Biochemist: A histidine sits amid the strands that form this site on a polyketide cyclase from Nocardioides, and the binder facing it is a nanobody.

The target sequence is: MRTSYSFSASWVTPASMAEVASVVSDLERYPEWWPQVRAVAKIDDDTARVLCRAALPYTLDLVLHAVSREAPVLEVALSGDLDGWVRWTLSEADGGTRTEFEQEVAARGALAAASYVARPLLRWNHDRMMAGCRAGLERRLV

The starting nanobody is: QVQLQESGGGLVQAGGSLRLSCAASGSISSFNIMGWYRQAPGKQREFVAISISSYSSSAGSVKGRFTISRDNAKNTVYLQMNSLEPEDTAVYYCNVFKDYERYWGQGTQVTVSA

Structure prediction before any mutation:
């Protein structure tokens, strides 16, 4: 579907699995290391509101709902401007921890409408967000 | 402003099945998250299952045995519980997340006898 997106990425972070899991599972501190995550507000033990902005001049307003906080698989459901899920899968690798990121989402509202005419731009914007994630995670842990 | 009514709990022998239902009243939409938690005596309330739009998932401890489903026309969520074990004995709570708040039902007791 034009409004649905599948994203995946894989990289190795030179840190232990426990160290990576600790950073990735700590949603409240995301703005400290992931520049595109602009604000996080805890709602309850399993739920946080997150504001994200990458290169394009719009802000995603999301609620993250914890599904799994335990390595090797960390998973959240998303609601708000995007509905879907994100999954981190961690494994051992030469030089550290292999981090696999998977995301399946559908855009809502104005973003859904934009997907019919500007889909490659929105995918590019997501790539900017994930580049910030990867770089930020390495700076945080190394 | 959201009210939830669970039903379907009861006593069942190990290996059996139950289907819980939760009807929501008030102002909710198909984009609001609905789910199930449970609380055994002396334990903390724990996540069981979640449903949003086309995504659903169950907690690792019940994955493969418990399946959540949703009927948006009726604002109702279901929990199909198969291969029940005594460790599944708990009060099961339906919940909805709306307007940055989580609303809870009164709970329904599920008791699994050996």
């Amino acid at each position: 579907m034009r409004t649905s997106y599948s994203f995946s990425a894989s990289w190795v972070t030179p840190a232990s699995m426990a160290e990576v899991a600790s950073v990735v599972s700590d949603l409240e501190r995301y703005p400290e290391w992931w520049p595109q995550v602009r604000a996080v507000a805890k709602i309850d033990d399993d739920t946080a509101r997150v504001l994200c902005r990458a290169a394009l001049p719009y802000t995603l307003d999301l609620v993250l709902h914890a599904v799994s906080r335990e390595a090797p698989v960390l998973e959240v459901a998303l609601s708000g401007d995007l509905d879907g899920w994100v999954r981190w899968t961690l494994s051992e690798a030469d030089g550290g921890t292999r981090t696999e990121f998977e995301q399946e989402v559908a855009a809502r509202g104005a973003l859904a409408a934009a997907s019919y005419v500007a889909r490659p731009l929105l995918r590019w914007n997501h790539d900017r967000m994930m580049a910030g994630c990867r770089a930020g995670l390495e700076r945080r842990l190394v | 402003q959201v009210q939830l009514q669970e039903s379907g709990g009861g006593l069942v022998q190990a290996g059996g099945s139950l289907r819980l239902s939760c009807a929501a009243s008030g102002s909710i939409s198909s984009f609001n998250i609905m789910g199930w938690y449970r609380q055994a005596p002396g334990k903390q309330r724990e996540f069981v299952a979640i449903s949003i739009s086309s995504y659903s998932s169950s907690a690792g401890s019940v994955k493969g045995r418990f399946t959540i489903s949703r009927d948006n026309a009726k604002n109702t969520v279901y929990l199909q519980m198969n291969s029940l074990e005594p460790e599944d004995t708990a009060v099961y709570y339906c919940n909805v997340f709306k307007d940055y708040e989580r609303y809870w039902g009164q709970g329904t007791q599920v008791t699994v006898s050996a």

How do they meet?

Structural biologist: That histidine, target His65, touches binder Ile33 in CDR1, Ile50 in CDR2 and Phe97 in CDR3, numbering sequentially along each chain rather than by an antibody scheme. Every structure and outcome here comes from computation, with nothing measured in an assay. Changed residues are always the binder's, and the partners they touch are the target's.

Biochemist: What does serine 57 to arginine do in CDR2?

Structural biologist: Ser57 only grazes Val67 and Glu75. Computed binding goes up, and this variant becomes the working design. Arg57 rests against Val67 and forms a salt bridge with Glu75, which probably outweighs the nearby positive charge of target Arg87.

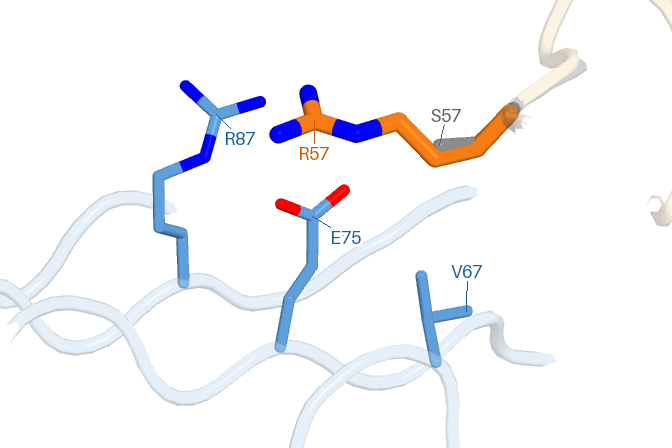
Serine 57 to arginine, with the old side chain gray, the new one orange, and target Val67, Glu75 and Arg87 blue. Dashes in these pictures mark polar contacts in a single prediction; some don't hold up in repeat predictions, and the text doesn't count them.

Biochemist: And arginine 57 to tyrosine?

Structural biologist: That replaces the side chain touching Val67 and pairing with Glu75. The variant underperforms in silico, so arginine stays. Tyr57 lies against both partners, but a neutral ring cannot make a salt bridge, which suggests the charge matters.

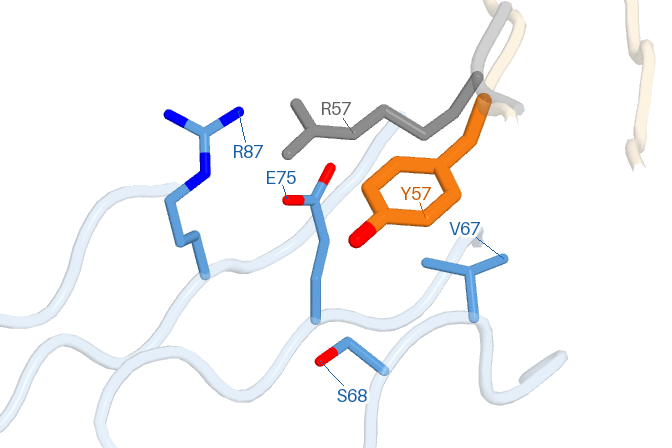
Arginine 57 to tyrosine, beside target Val67, Glu75 and Arg87.

Biochemist: What about phenylalanine 97 to tryptophan?

Structural biologist: Phe97 nestles among Ile43, Thr47, Val63 and His65. Computed binding goes down sharply, and the change is dropped. Trp97 trades Ile43 for Ser79 and the pose shifts, separating binder Ile33 from target His65 and breaking binder Tyr37's hydrogen bond to target Asp46. The larger ring seems not to fit without displacing the nanobody.

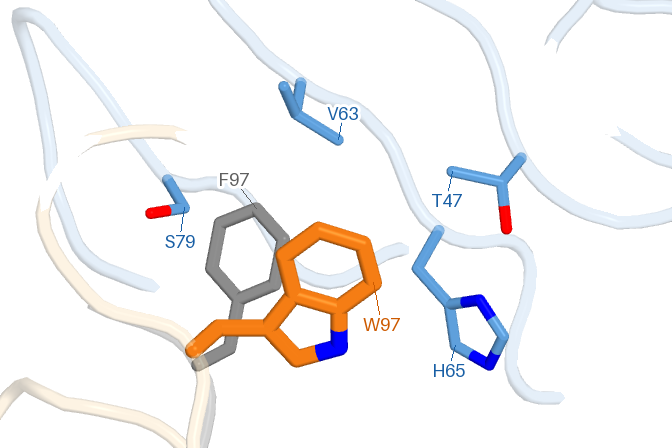
Phenylalanine 97 to tryptophan, with the old binder laid onto the new pose, near target Thr47, Val63, His65 and Ser79.

Biochemist: How does isoleucine 33 to methionine fare?

Structural biologist: Ile33 leans on His65. The variant outperforms the working design in silico and takes its place. Met33 keeps that partner, while binder Tyr55 gains contact with target Val67. A flexible, unbranched chain may settle more easily against the histidine, though the contacts don't clearly explain the gain.

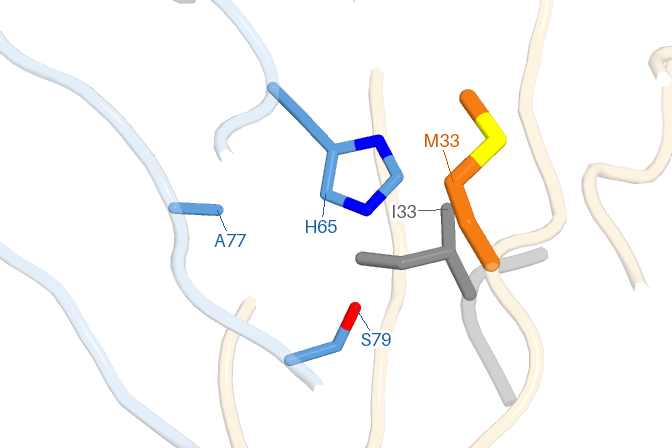
Isoleucine 33 to methionine, near target His65, Ala77 and Ser79.

Biochemist: And tyrosine 55 to valine, in CDR2?

Structural biologist: Tyr55 touches Val67, Ala77 and Trp85 and hydrogen-bonds to Glu75. Computed binding is about level, so tyrosine remains. Val55 meets Gly84 instead, while binder Ile50 reaches target Ala77 and binder Arg57 reaches target Trp85. Those neighbours may cover for the missing ring.

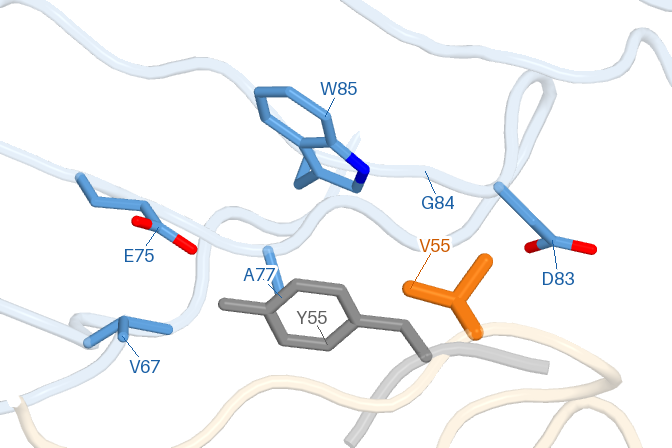
Tyrosine 55 to valine, with target Val67, Glu75, Ala77, Gly84 and Trp85.

Biochemist: What about phenylalanine 31 to threonine together with isoleucine 52 to proline?

Structural biologist: Phe31, in CDR1, lies against loop residues Asp83 and Arg108, and Ile52, in CDR2, against Ser79. The pair underperforms badly in silico and is set aside. Thr31 retains only Arg108, Pro52 just brushes Asp83, and binder Tyr55 loses its hydrogen bond to target Glu75. Lost packing or proline's constrained backbone could be responsible, but the two changes can't be separated.

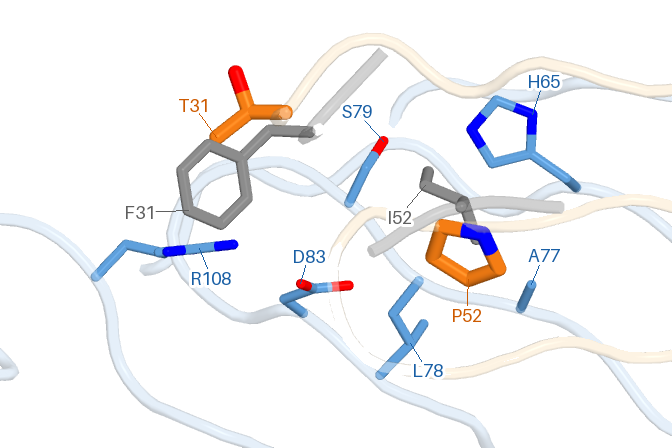
Phenylalanine 31 to threonine and isoleucine 52 to proline, near target Ser79, Asp83 and Arg108.

Biochemist: And isoleucine 52 to threonine with serine 53 to asparagine?

Structural biologist: Ile52 contacts Ser79, and Ser53 hardly reaches Asp83. Computed binding holds about steady, and neither change is kept. Thr52 hydrogen-bonds to Asp83, and Asn53 makes a backbone hydrogen bond with it too. Polar contacts to this loop may offset the lost isoleucine packing.

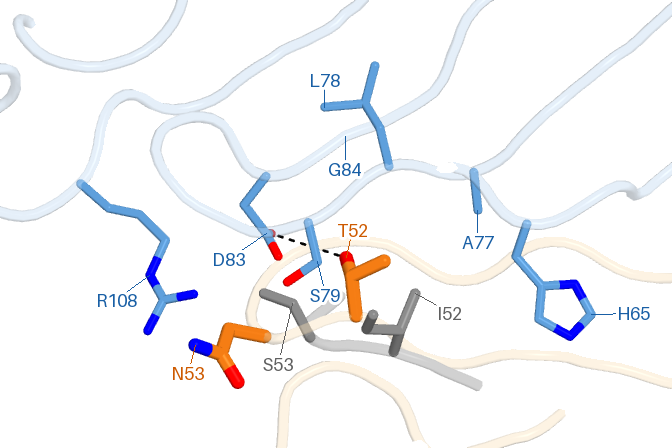
Isoleucine 52 to threonine and serine 53 to asparagine, near target Ser79 and Asp83.

Biochemist: What happens with arginine 57 to serine plus phenylalanine 97 to tyrosine?

Structural biologist: Arg57 pairs with Glu75, and Phe97 spans Ile43, Thr47, Val63 and His65. Computed binding goes down steeply, so the working design stands. Ser57 gives up the salt bridge, and Tyr97 loses His65. Serine is already the weaker option at 57 in the predictions, so it probably explains some of the drop; the tyrosine's share is unknown.

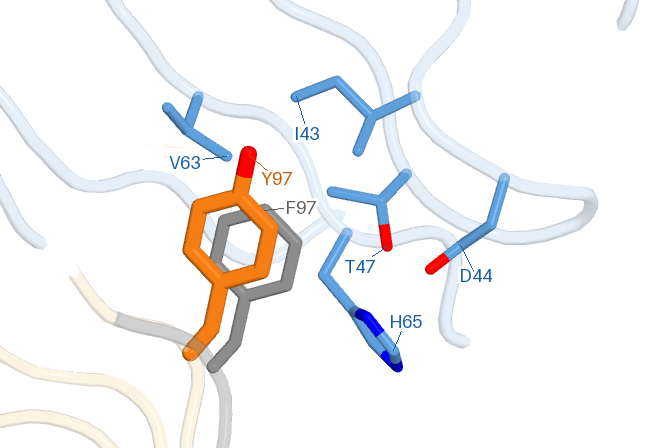
Phenylalanine 97 to tyrosine, among target Ile43, Thr47, Val63 and His65.

Biochemist: How about isoleucine 50 to glutamine with tyrosine 100 to histidine?

Structural biologist: Ile50 sits against His65, while Tyr100, in CDR3, covers Ile43, Arg49 and Val63. This variant underperforms by a wide margin in silico and is discarded. Its placement on the target is too uncertain to describe contacts. Making two packing residues more polar may be costly, but neither can be singled out.

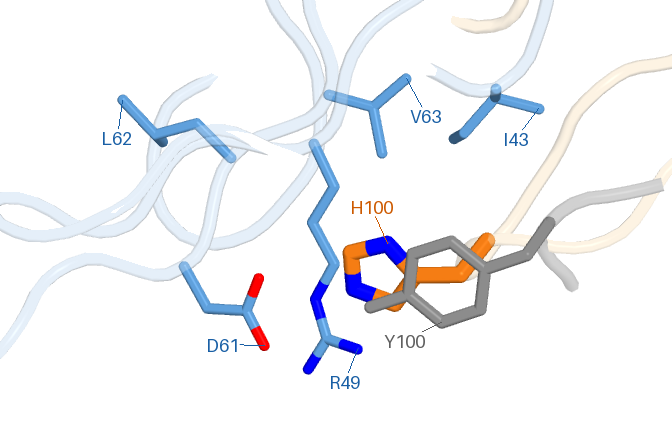
Tyrosine 100 to histidine, with target Ile43, Arg49 and Val63.

Biochemist: And phenylalanine 97 to valine with arginine 102 to lysine?

Structural biologist: Phe97 occupies its patch beside His65; Arg102, also in CDR3, makes a salt bridge with Asp44 and a hydrogen bond to Thr47. The result is roughly a tie in silico, and neither is adopted. Val97 touches only Thr47, but Lys102 preserves both of arginine's interactions and adds a hydrogen bond to His65. Binder Met33 also spreads onto target Val63, Ala77 and Leu78, so these gains plausibly compensate for the ring.

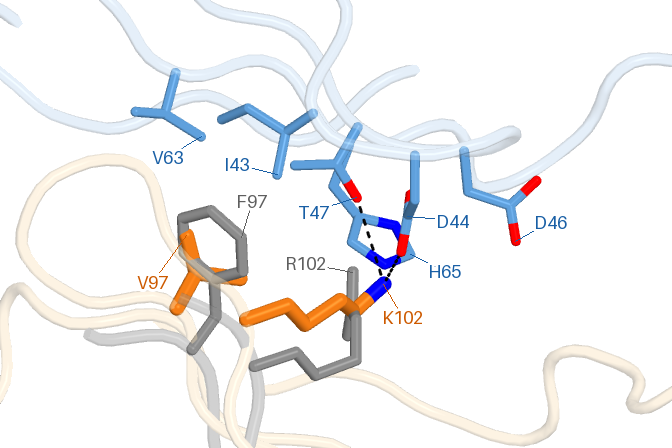
Phenylalanine 97 to valine and arginine 102 to lysine, near target Asp44, Thr47 and His65.

Biochemist: What does tyrosine 100 to lysine do?

Structural biologist: Tyr100 rests on Ile43, Arg49 and Val63. Computed binding goes down, so tyrosine is retained. Lys100 keeps the first two partners but loses Val63 and brings a positive charge close to Arg49. Repulsion is a likely cause.

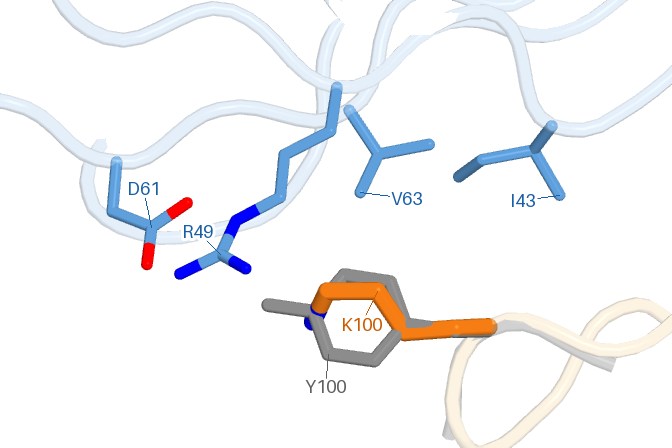
Tyrosine 100 to lysine, beside target Ile43, Arg49 and Val63.

Biochemist: And tyrosine 100 to leucine?

Structural biologist: The same tyrosine contacts are at stake. Computed binding is essentially unchanged, and the working design stays. Leu100 touches Ile43 and Arg49 and, like lysine, loses Val63. That points to charge as lysine's problem, and suggests the ring is dispensable.

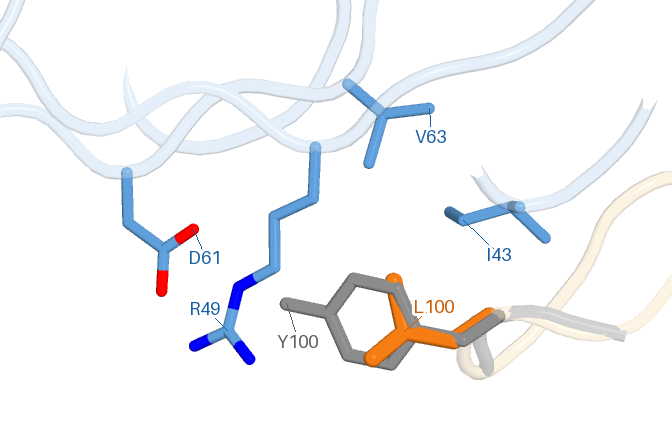
Tyrosine 100 to leucine, beside target Ile43, Arg49 and Val63.

Biochemist: What about arginine 57 to tryptophan?

Structural biologist: Arg57 has its Val67 contact and Glu75 salt bridge. The variant underperforms heavily in silico, leaving arginine in place. Trp57 spreads over Val67, Ala77, Gly84 and Trp85 and hydrogen-bonds to Glu75. However, binder Tyr55 loses target Val67 and its bond to Glu75, and binder Ile50 leaves target His65. Broader contact apparently cannot repay a lost charge pair and disturbed neighbours.

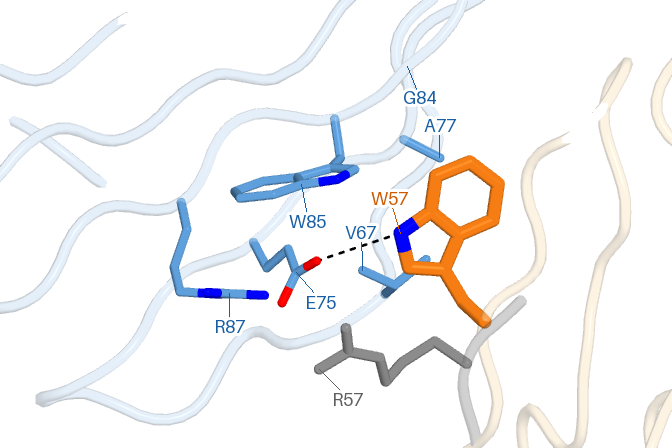
Arginine 57 to tryptophan, with target Val67, Glu75, Ala77, Gly84 and Trp85.

Biochemist: And tyrosine 100 to leucine combined with arginine 102 to serine?

Structural biologist: Tyr100 covers Ile43, Arg49 and Val63, and Arg102 holds Asp44 and Thr47. Computed binding goes far down, and the pair is rejected. Leu100 touches only Arg49. Ser102 hydrogen-bonds to Asp44, without the salt bridge or the Thr47 bond. Since leucine alone is tolerated, losing Arg102 is the likely cause, at least alongside leucine.

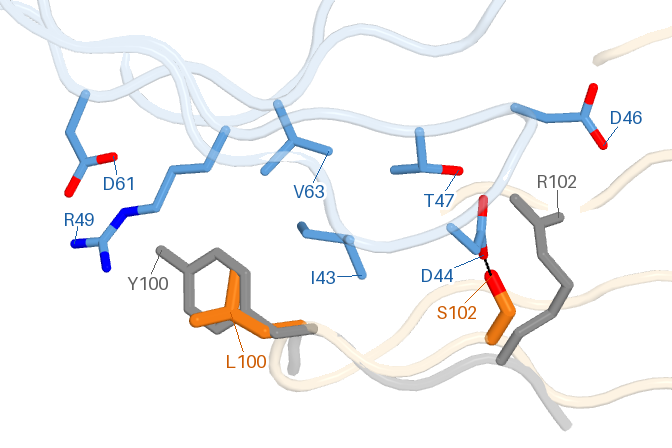
Tyrosine 100 to leucine and arginine 102 to serine, near target Ile43, Asp44, Thr47 and Arg49.

Biochemist: What of asparagine 32 to aspartate with serine 58 to tyrosine?

Structural biologist: Neither Asn32 in CDR1 nor Ser58 in CDR2 touches the target consistently. The variant outperforms in silico, and both changes enter the working design. Asp32 still has no stable partner, and Tyr58 only skims Val67. Elsewhere, binder Ile50 gains target Ala77, and binder Ile52 and Ser53 settle against target Asp83, while other contacts disappear. CDR2 may sit more favorably, but the contacts give no clear explanation, and neither change earns the credit alone.

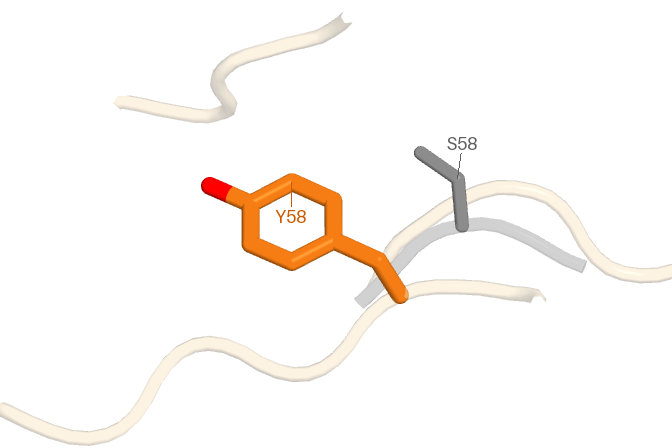
Serine 58 to tyrosine, with no target residue close enough to be drawn.

Biochemist: Which design comes out best overall?

Structural biologist: The one carrying Asp32, Met33, Arg57 and Tyr58. Its predicted binding is far better than the starting nanobody's, and its interface is modelled with confidence.

Its sequence is: QVQLQESGGGLVQAGGSLRLSCAASGSISSFDMMGWYRQAPGKQREFVAISISSYSRYAGSVKGRFTISRDNAKNTVYLQMNSLEPEDTAVYYCNVFKDYERYWGQGTQVTVSA

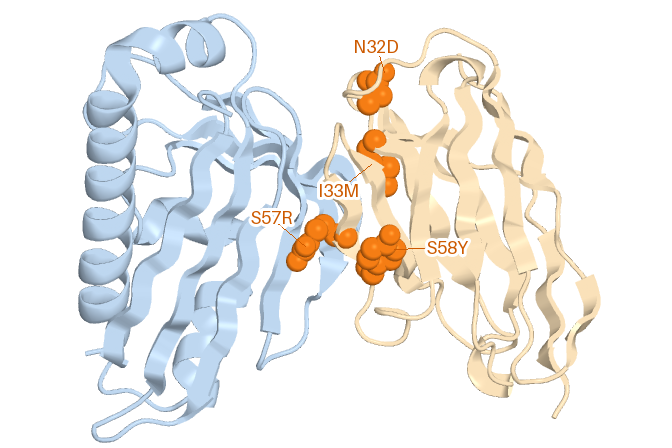
The whole final complex, target pale blue and binder pale orange, with side chains that differ from the start as orange spheres.

Biochemist: So what does this target want from a binder?

Structural biologist: The predictions favor a hydrophobic centre flanked by salt bridges. Binder Met33, Ile50 and Phe97 surround target His65, with methionine preferred over isoleucine at 33. On one side, binder Arg57 pairs with target Glu75. On the other, binder position 102 favors a positive charge for target Asp44: arginine, or lysine in the company of Val97. Binder position 100 suits an uncharged packing residue, tyrosine or leucine. There is latitude at binder 55, and for small polar residues together at 52 and 53, while Asp32 and Tyr58 are favored as a pair.

The predictions disfavor aromatic rings at binder 57, tryptophan at 97, a positive charge at 100 beside target Arg49, and probably serine at 102. Binder Thr31 with Pro52, and Gln50 with His100, are disfavored as combinations.